# Reading mutations at an antibody interface with a STAS domain-containing protein

The target is a STAS domain-containing protein.

Target sequence: MTVKFEKEPHARHTMIRVSGRLRSKHLDELKVQLAEAQPRIVLDLNGVTLVDIEIVRFLNDCEDAGVELLNCRPYIREWMIRENEREE

Starting antibody Fv, with heavy (HC) and light (LC) chains each numbered sequentially: VH: EVQLVQSGAEVKKPGSSVKVSCKASGGNLSLSAISWVRQAPGQGLEWMGAIVLFVGKANYAQKFQGRVTITADESTSTAYMELSSLRSEDTAVYYCARREYGLGYFKYWGQGTLVTVSS VL: NFMLTQPHSVSESPGKTVTISCTRSSGSIKDYFVQWYQQRPGSAPTTVIYEDSKRASGVPDRFSGSIDSSSNSASLTISGLKTEDEADYYCQSYTDDKTILIFGGGTKLTVL

Predicted starting complex, target first:
């Protein structure tokens, strides 16, 4: 099962659409996509069906760094919240 | 809480190179870019280039392409800017500035490094 | 390959309002975010306005930013001028590929 990254440049931001099963082994490629997206980044997670704990932690880090997360599925969002509370 | 601490002032001869360091501490550094901005005495701000610390990928302003090299060492959270073939007009204060990926502005600035190019 | 043109200097009295312009020479200014920076003598710059009109953390609401598509310009407006506002002000925007940043030439604000 593959992960797909689709980059859509817009005038004021870059949209990165992610689809598939986003797991820790894809983290380096996701970081590269983020590094090339300037000046403002929006990460569209509508197509993301499965994540692991390392991705959850990375998504929290993205939000803390000001990356806008769109269409994050409720169970992923709930997991992100739980992981933030646990790290306290 | 984030701090950018730059290396000290330098005096260089024309034709030489200079390498300025910018150590980032505090916060989550993996999702940020370090830009280099210089300011000649009495002049305005001039963007030189930027690097993403965890990837090590840099991009440069056209004016500096071929003379500037921006690198990073993620293990020490330090970015470097090296400017070669120095001329007197390269005398300036060199700033590093940090932008989080999702923020549209430089939230943190280093203290500046004066580089003087004189014979 | 564009320029951001600012007046070299402006001056105004305490309590008054000043506007600093920033005109883009090519491409549409509304298509690329504009930031504004304040630099006091001997200090590193700080951000006052980002993404055209948003104030950075801790910046008073008497600072505002705007875009005028018809003149292809951005403006920084400072109302209720205070002597501490005396500084150099730079606008900044992006090239078409958005990987390159360009600063305006800077405006020295004097508060008389």
């Amino acid at each position: 099962m593959t992960v797909k990254f689709e980059k859509e440049p817009h005038a004021r931001h870059t949209m990165i659409r992610v689809s598939g099963r986003l797991r820790s082994k894809h983290l380096d490629e996701l970081k590269v996509q983020l590094a090339e997206a300037q000046p403002r980044i929006v990460l569209d997670l509508n197509g993301v069906t499965l994540v692991d704990i390392e991705i959850v932690r990375f998504l929290n880090d993205c939000e803390d760094a000001g990356v806008e997360l769109l269409n994050c599925r409720p169970y992923i969002r709930e997991w992100m919240i739980r992981e933030n509370e646990r790290e306290e | 809480e984030v701090q950018l601490v730059q290396s000290g002032a330098e005096v260089k001869k024309p034709g030489s190179s200079v390498k300025v360091s910018c150590k980032a501490s505090g916060g989550n550094l993996s999702l940020s870019a370090i830009s280099w901005v210089r300011q000649a005495p009495g002049q305005g701000l001039e963007w030189m280039g930027a690097i993403v610390l965890f990837v090590g990928k840099a991009n440069y302003a056209q004016k500096f392409q071929g003379r500037v090299t921006i690198t990073a060492d993620e293990s020490t959270s330090t970015a470097y800017m090296e400017l070669s073939s120095l001329r007197s007009e390269d005398t300036a204060v060199y700033y590093c500035a940090r932008r989080e990926y999702g923020l549209g502005y430089f939230k943190y600035w280093g203290q500046g490094t004066l580089v003087t190019v004189s014979s | 390959n564009f320029m951001l043109t600012q007046p070299h200097s402006v001056s105004e009295s305490p309590g008054k309002t000043v506007t600093i312009s920033c005109t883009r020479s090519s491409g549409s200014i509304k298509d690329y975010f504009v930031q504004w920076y304040q630099q006091r003598p001997g200090s590193a710059p700080t951000t006052v306005i980002y993404e055209d009109s948003k104030r950075a953390s801790g910046v008073p609401d008497r600072f505002s930013g705007s875009i005028d598509s018809s003149s292809n310009s951005a403006s920084l407006t400072i109302s209720g001028l205070k002597t501490e506002d005396e500084a150099d002000y730079y606008c900044q925007s992006y090239t078409d590929d958005k990987t390159i940043l360009i600063f305006g030439g800077g405006t020295k604000l004097t508060v008389l």

All structures and binding effects here are computed, not measured.

## The HC CDR3 loop and its LC neighbours

Candidate 1 carries HC Gly104→Pro, replacing a glycine with no stable target contact. Would you expect this to push affinity up or down?

Result: Up, and by a wide predicted margin. The proline rests against target Pro39, while HC Phe54 gains contact with target Leu34 and LC Phe33 with target Arg40. Proline probably helps by adding nonpolar surface and stiffening the loop. This becomes the current lead.

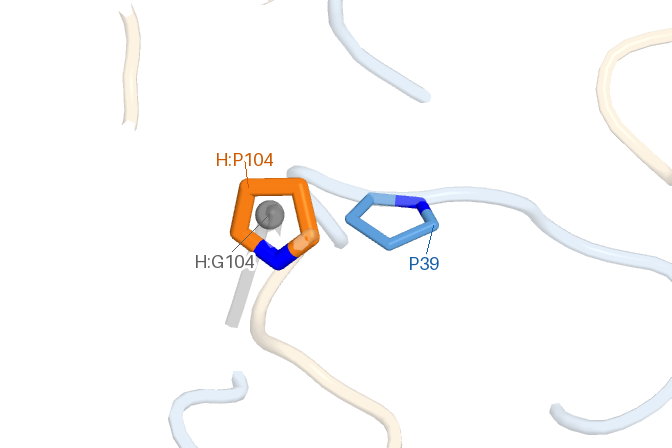
HC Gly104→Pro beside target Pro39, with the old side chain gray, the new one orange and target residues blue. Here and below, any dashes link polar atoms that lie close in one sampled model; a bond that most other predictions lack is treated as absent in the text.

Candidate 2 combines HC Gly102→Tyr and LC Phe33→Glu. The glycine makes a backbone-to-backbone hydrogen bond with target Ala65, and the phenylalanine lies against target Arg12 and Arg40. How does predicted affinity change?

Result: It falls far below that of the current lead. No reliable binding pose emerges, so contacts cannot explain the loss, and neither mutation can be singled out.

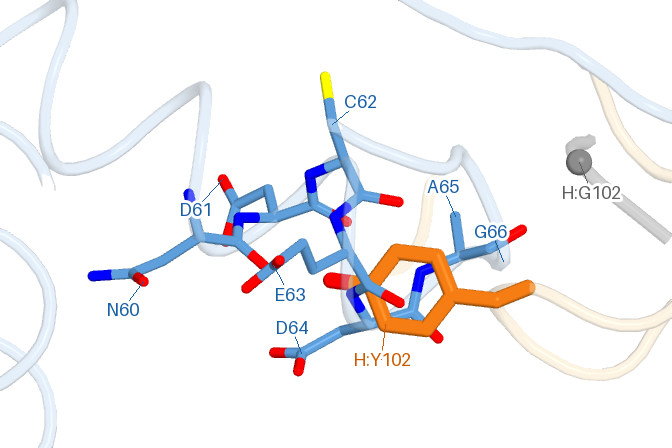
HC Gly102→Tyr, laid onto the earlier design's pose, near target Asp64, Ala65 and Gly66.

Candidate 3 pairs HC Gly102→Trp with LC Glu51→Tyr. The glycine bonds to target Ala65, and the glutamate forms a salt bridge with target Arg40. Is predicted binding diminished?

Result: Yes, greatly. The tryptophan touches target Ala65 and hydrogen-bonds to its backbone, but the tyrosine only grazes target Pro39 and Arg40. The pose shifts, and HC Leu31 loses target Cys62 and Ala65. Both the added bulk and the missing salt bridge may contribute.

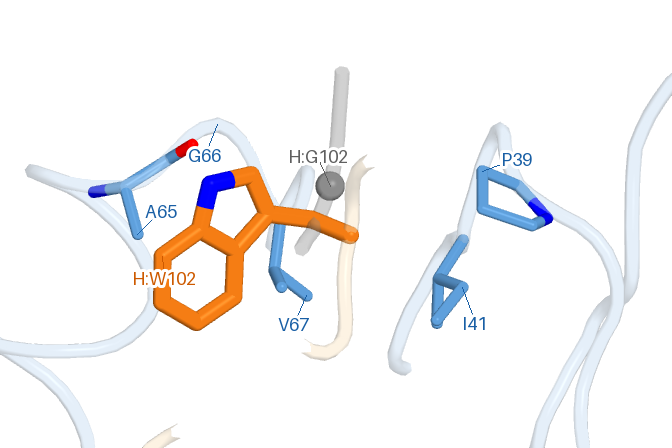
HC Gly102→Trp among target Pro39, Ile41, Ala65 and Val67.

Candidate 4 makes HC Gly102→Phe alone, replacing the same backbone partner of target Ala65. Is it a weaker or stronger partner for the target?

Result: Much weaker, the prediction says. The ring reaches target Leu34, Ile41, Cys62, Ala65 and Val67, yet the backbone hydrogen bond disappears and HC Phe54 loses target Leu34 and Ala35. New hydrophobic contacts apparently cannot repay the loss of the close approach that glycine allows.

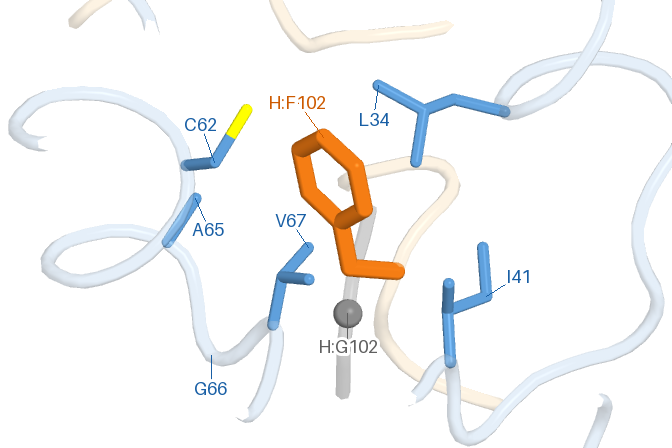
HC Gly102→Phe among target Leu34, Ile41, Cys62, Ala65 and Val67.

Candidate 5 carries HC Gly102→Ile, putting a branched aliphatic side chain on the residue bonded to target Ala65. In your view, does affinity go up or down?

Result: Predicted affinity goes sharply down, and the model finds no dependable pose. Every replacement tried here is bulky, which suggests that the site has little room or needs a backbone shape that glycine adopts easily.

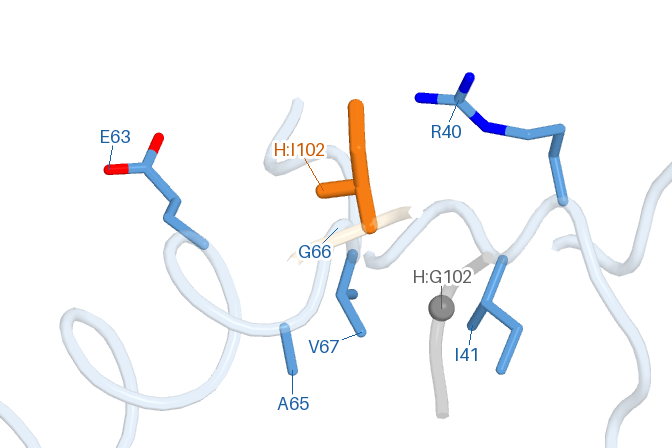
HC Gly102→Ile, laid onto the earlier design's pose, near target Ile41, Ala65 and Val67.

Candidate 6 combines HC Tyr101→Arg and HC Pro104→Lys. The tyrosine touches target Leu34, Ala35 and Ile41 and hydrogen-bonds to the target backbone at Ala35 and Ala37, while the proline meets target Pro39. What happens to predicted affinity?

Result: It drops steeply, leaving no trustworthy pose to inspect. Two flexible, positively charged side chains plausibly suit this nonpolar surface poorly, though their effects cannot be separated.

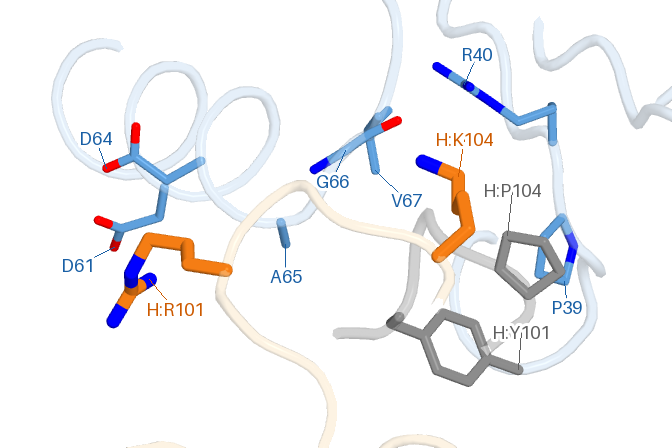
HC Tyr101→Arg and HC Pro104→Lys, laid onto the earlier design's pose, near target Pro39, Arg40 and Ala65.

Candidate 7 pairs HC Leu103→Phe with LC Asp31→Ala. The leucine contacts target Gly66, and the aspartate contacts target Ala11. Is modelled binding diminished?

Result: No; it is enhanced. The phenylalanine covers target Ala65 as well as Gly66, while the alanine hardly reaches target Ala11. Elsewhere, HC Ser30 gains target Lys31 and LC Tyr32 gains target Arg12, although HC CDR2 loses some packing. A flat ring may fit well over small target residues, but neither mutation is tested alone. Both pass into the current lead.

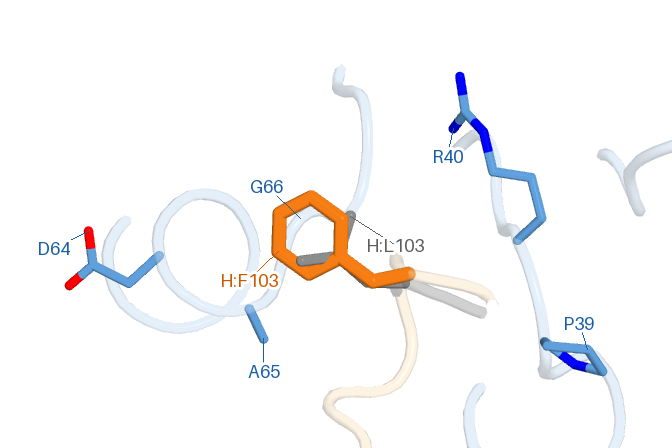
HC Leu103→Phe near target Pro39, Arg40, Ala65 and Gly66.

Candidate 8 carries HC Phe103→Gly, replacing the ring that lies over target Ala65 and Gly66. Does this make a weaker or stronger partner?

Result: Far weaker, by computation. Glycine only brushes target Pro39, Ala65 and Gly66, and HC Asn28 loses its hydrogen bond to target Asp61. Since leucine and phenylalanine both pack here, the position seems to need a substantial hydrophobic side chain.

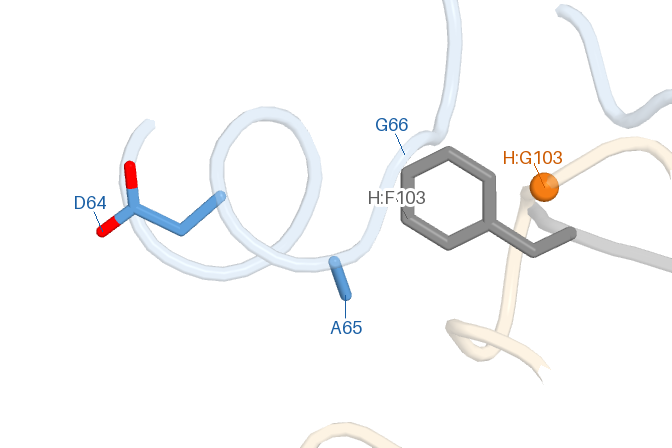
HC Phe103→Gly beside target Asp64, Ala65 and Gly66.

## The CDR1 loops and HC position 101

Candidate 9 carries LC Tyr32→Asp. The tyrosine sits against target Arg12 and Pro39 and hydrogen-bonds to the latter's backbone. Which way do you think affinity moves?

Result: Down, in the prediction. Aspartate keeps only a faint contact with target Arg12. Its charge could complement arginine, but it is probably too short to replace the tyrosine's packing and hydrogen bond.

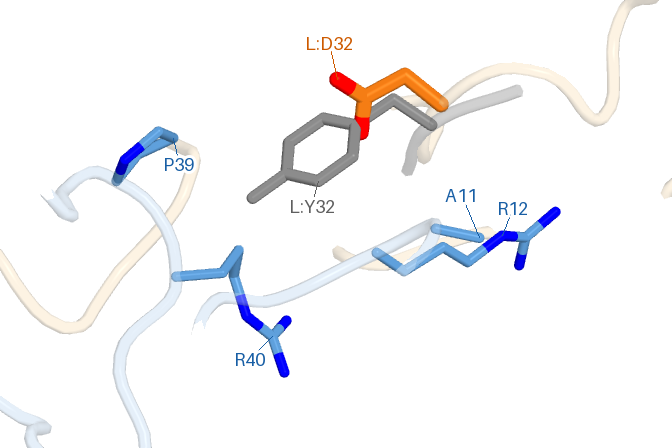
LC Tyr32→Asp near target Ala11, Arg12, Pro39 and Arg40.

Candidate 10 combines HC Tyr101→Gly and LC Tyr32→Trp. The HC tyrosine touches target Leu34, Ala35 and Ile41, and the LC tyrosine touches target Arg12 and Pro39. How would you describe the change in predicted affinity?

Result: It falls a long way. Glycine makes only glancing contacts, and tryptophan stays against target Pro39 but loses the hydrogen bond and the contact with target Arg12. Uncovering the hydrophobic patch may be costly, though either mutation could be responsible.

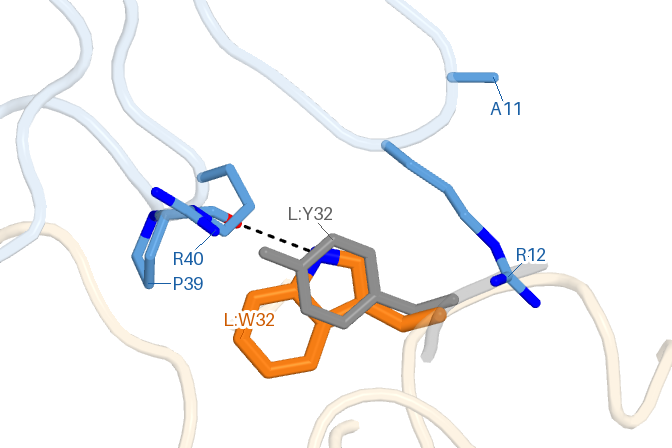
LC Tyr32→Trp near target Ala11, Arg12, Pro39 and Arg40.

Candidate 11 carries HC Ser30→Ala, at a serine that touches target Lys31. Is binding expected to diminish?

Result: Yes, predicted binding diminishes. Alanine makes no lasting target contact. HC Tyr101 also loses target Ile41 and LC Tyr32 loses target Arg12, although HC Pro104 regains target Pro39. The serine hydroxyl may help settle the surrounding loops.

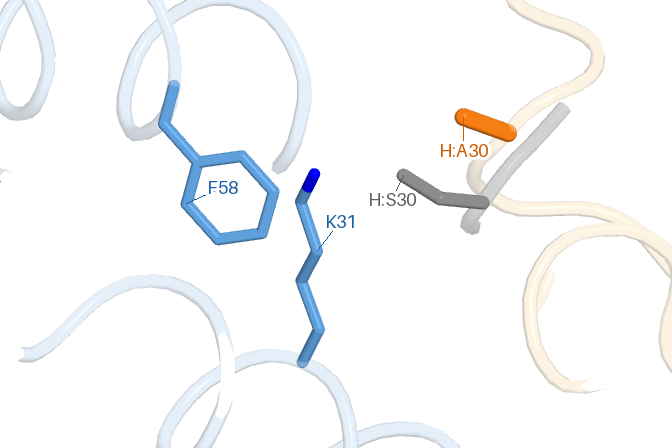
HC Ser30→Ala beside target Lys31 and Phe58.

Candidate 12 carries HC Tyr101→Ile, replacing the ring against target Leu34, Ala35 and Ile41. Is this variant a weaker or stronger partner?

Result: Stronger, according to the model, and it becomes the current lead. Isoleucine only skims target Leu34, Pro39, Ile41, Ala65 and Val67, so its own contacts do not explain the gain. HC Phe54 recovers target Leu34 and Ala35, and HC Val55 regains target Lys31 as HC Ser30 loses it. A compact hydrophobic residue may let HC CDR2 settle while still covering the patch, as glycine or arginine might not.

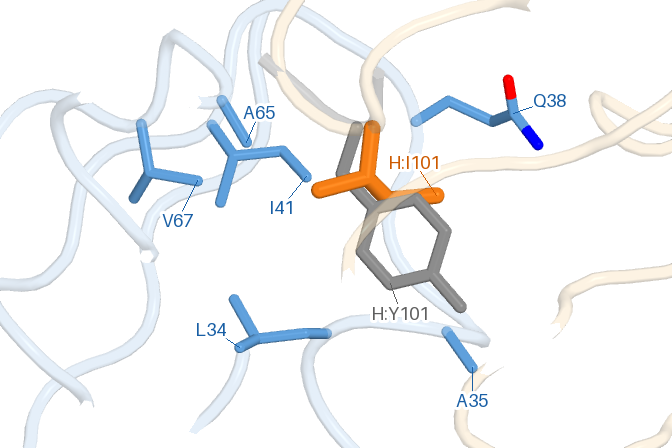
HC Tyr101→Ile among target Leu34, Ala35, Ile41, Ala65 and Val67.

## The target helices and the base of HC CDR3

Candidate 13 pairs HC Leu31→Glu with LC Phe33→Ile. The leucine nestles among target Phe58, Asp61, Cys62 and Ala65, and the phenylalanine meets target Arg12 and Arg40. Would you say affinity goes up or down?

Result: Far down, as modelled, and the pose shifts. Glutamate still touches target Phe58 and Asp61, but brings its negative charge close to that aspartate. Isoleucine contacts target Pro39 in place of the arginines. Charge repulsion and lost aromatic packing are both plausible causes.

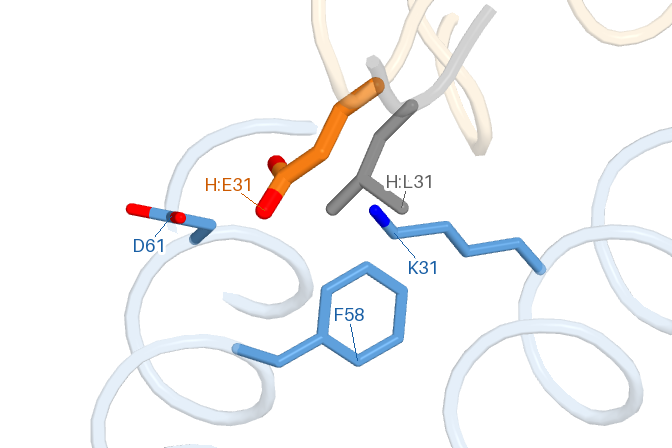
HC Leu31→Glu, with the old binder laid onto the new pose, near target Lys31, Phe58 and Asp61.

Candidate 14 carries HC Val55→Trp, at a valine resting on target Lys31 and Ala35. What change in predicted affinity follows?

Result: It holds roughly steady, and the current lead keeps valine. Tryptophan contacts target Val32, Ala35 and Glu36, while HC Val52 loses target Ala35. The larger side chain seems to exchange one set of helix contacts for another of similar worth.

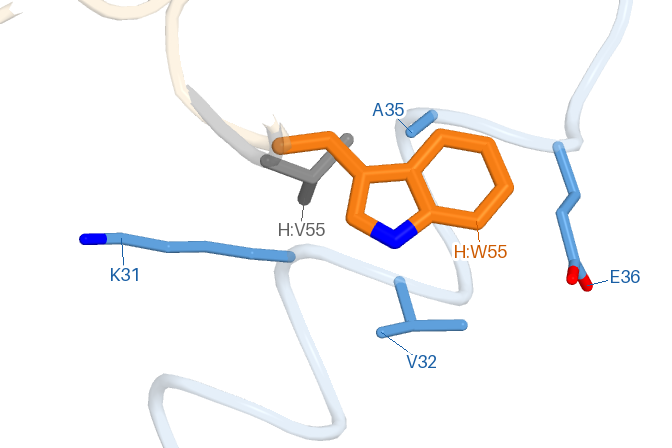
HC Val55→Trp beside target Lys31, Val32, Ala35 and Glu36.

Candidate 15 carries HC Arg99→Val, replacing an arginine that only grazes target Pro39. Is computed binding diminished?

Result: Yes, severely. Valine has no persistent target contact, HC Phe103 loses target Arg40, and HC Ile101 gains target Val67. These modest changes hardly explain so large a loss. The arginine may support the shape of HC CDR3 from its base.

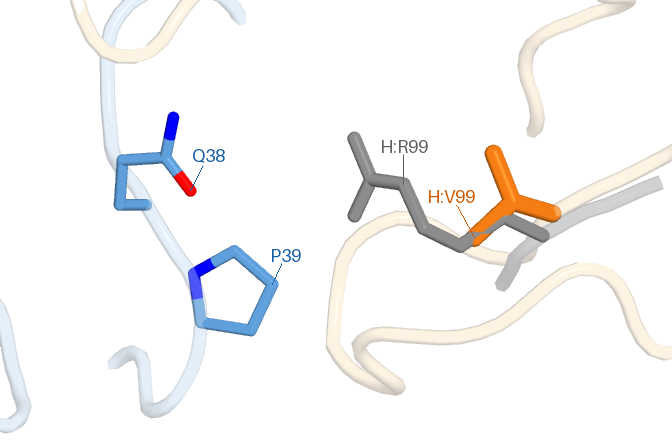
HC Arg99→Val near target Gln38 and Pro39.

## The whole interface

The best design overall is candidate 12, carrying HC Tyr101→Ile, HC Leu103→Phe, HC Gly104→Pro and LC Asp31→Ala. It is predicted to bind far better than the starting design, and its interface is modelled with confidence.

Its sequence: VH: EVQLVQSGAEVKKPGSSVKVSCKASGGNLSLSAISWVRQAPGQGLEWMGAIVLFVGKANYAQKFQGRVTITADESTSTAYMELSSLRSEDTAVYYCARREIGFPYFKYWGQGTLVTVSS VL: NFMLTQPHSVSESPGKTVTISCTRSSGSIKAYFVQWYQQRPGSAPTTVIYEDSKRASGVPDRFSGSIDSSSNSASLTISGLKTEDEADYYCQSYTDDKTILIFGGGTKLTVL

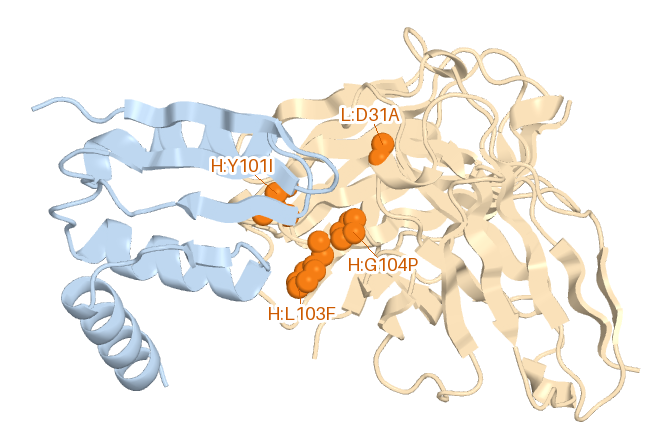
The final complex, with the target pale blue, the binder pale orange and side chains that differ from the start as orange spheres.

The predictions favor an HC CDR3 that fits closely against target Pro39, Arg40, Ala65 and Gly66. They prefer a compact hydrophobic residue at HC 101, glycine at HC 102 for the backbone bond to target Ala65, a large hydrophobic residue at HC 103 and proline at HC 104. They also favor keeping HC Arg99 and HC Ser30, despite their limited direct contact.

On the target helices, the favored side chains are nonpolar: HC Leu31 against target Phe58 and Cys62, and HC Val52, Phe54 and Val55 around target Ala35. Extra bulk at HC 55 brings no predicted gain. Around target Arg12 and Arg40, the favored design keeps aromatic LC Tyr32 and Phe33, with salt bridges from LC Glu51 and Asp52.

The predictions argue against bulk at HC 102, glycine at HC 103 and aspartate at LC 32. Less directly, since the evidence comes from paired mutations, they also discourage positive charges at HC 101 and 104 and an acid beside target Asp61.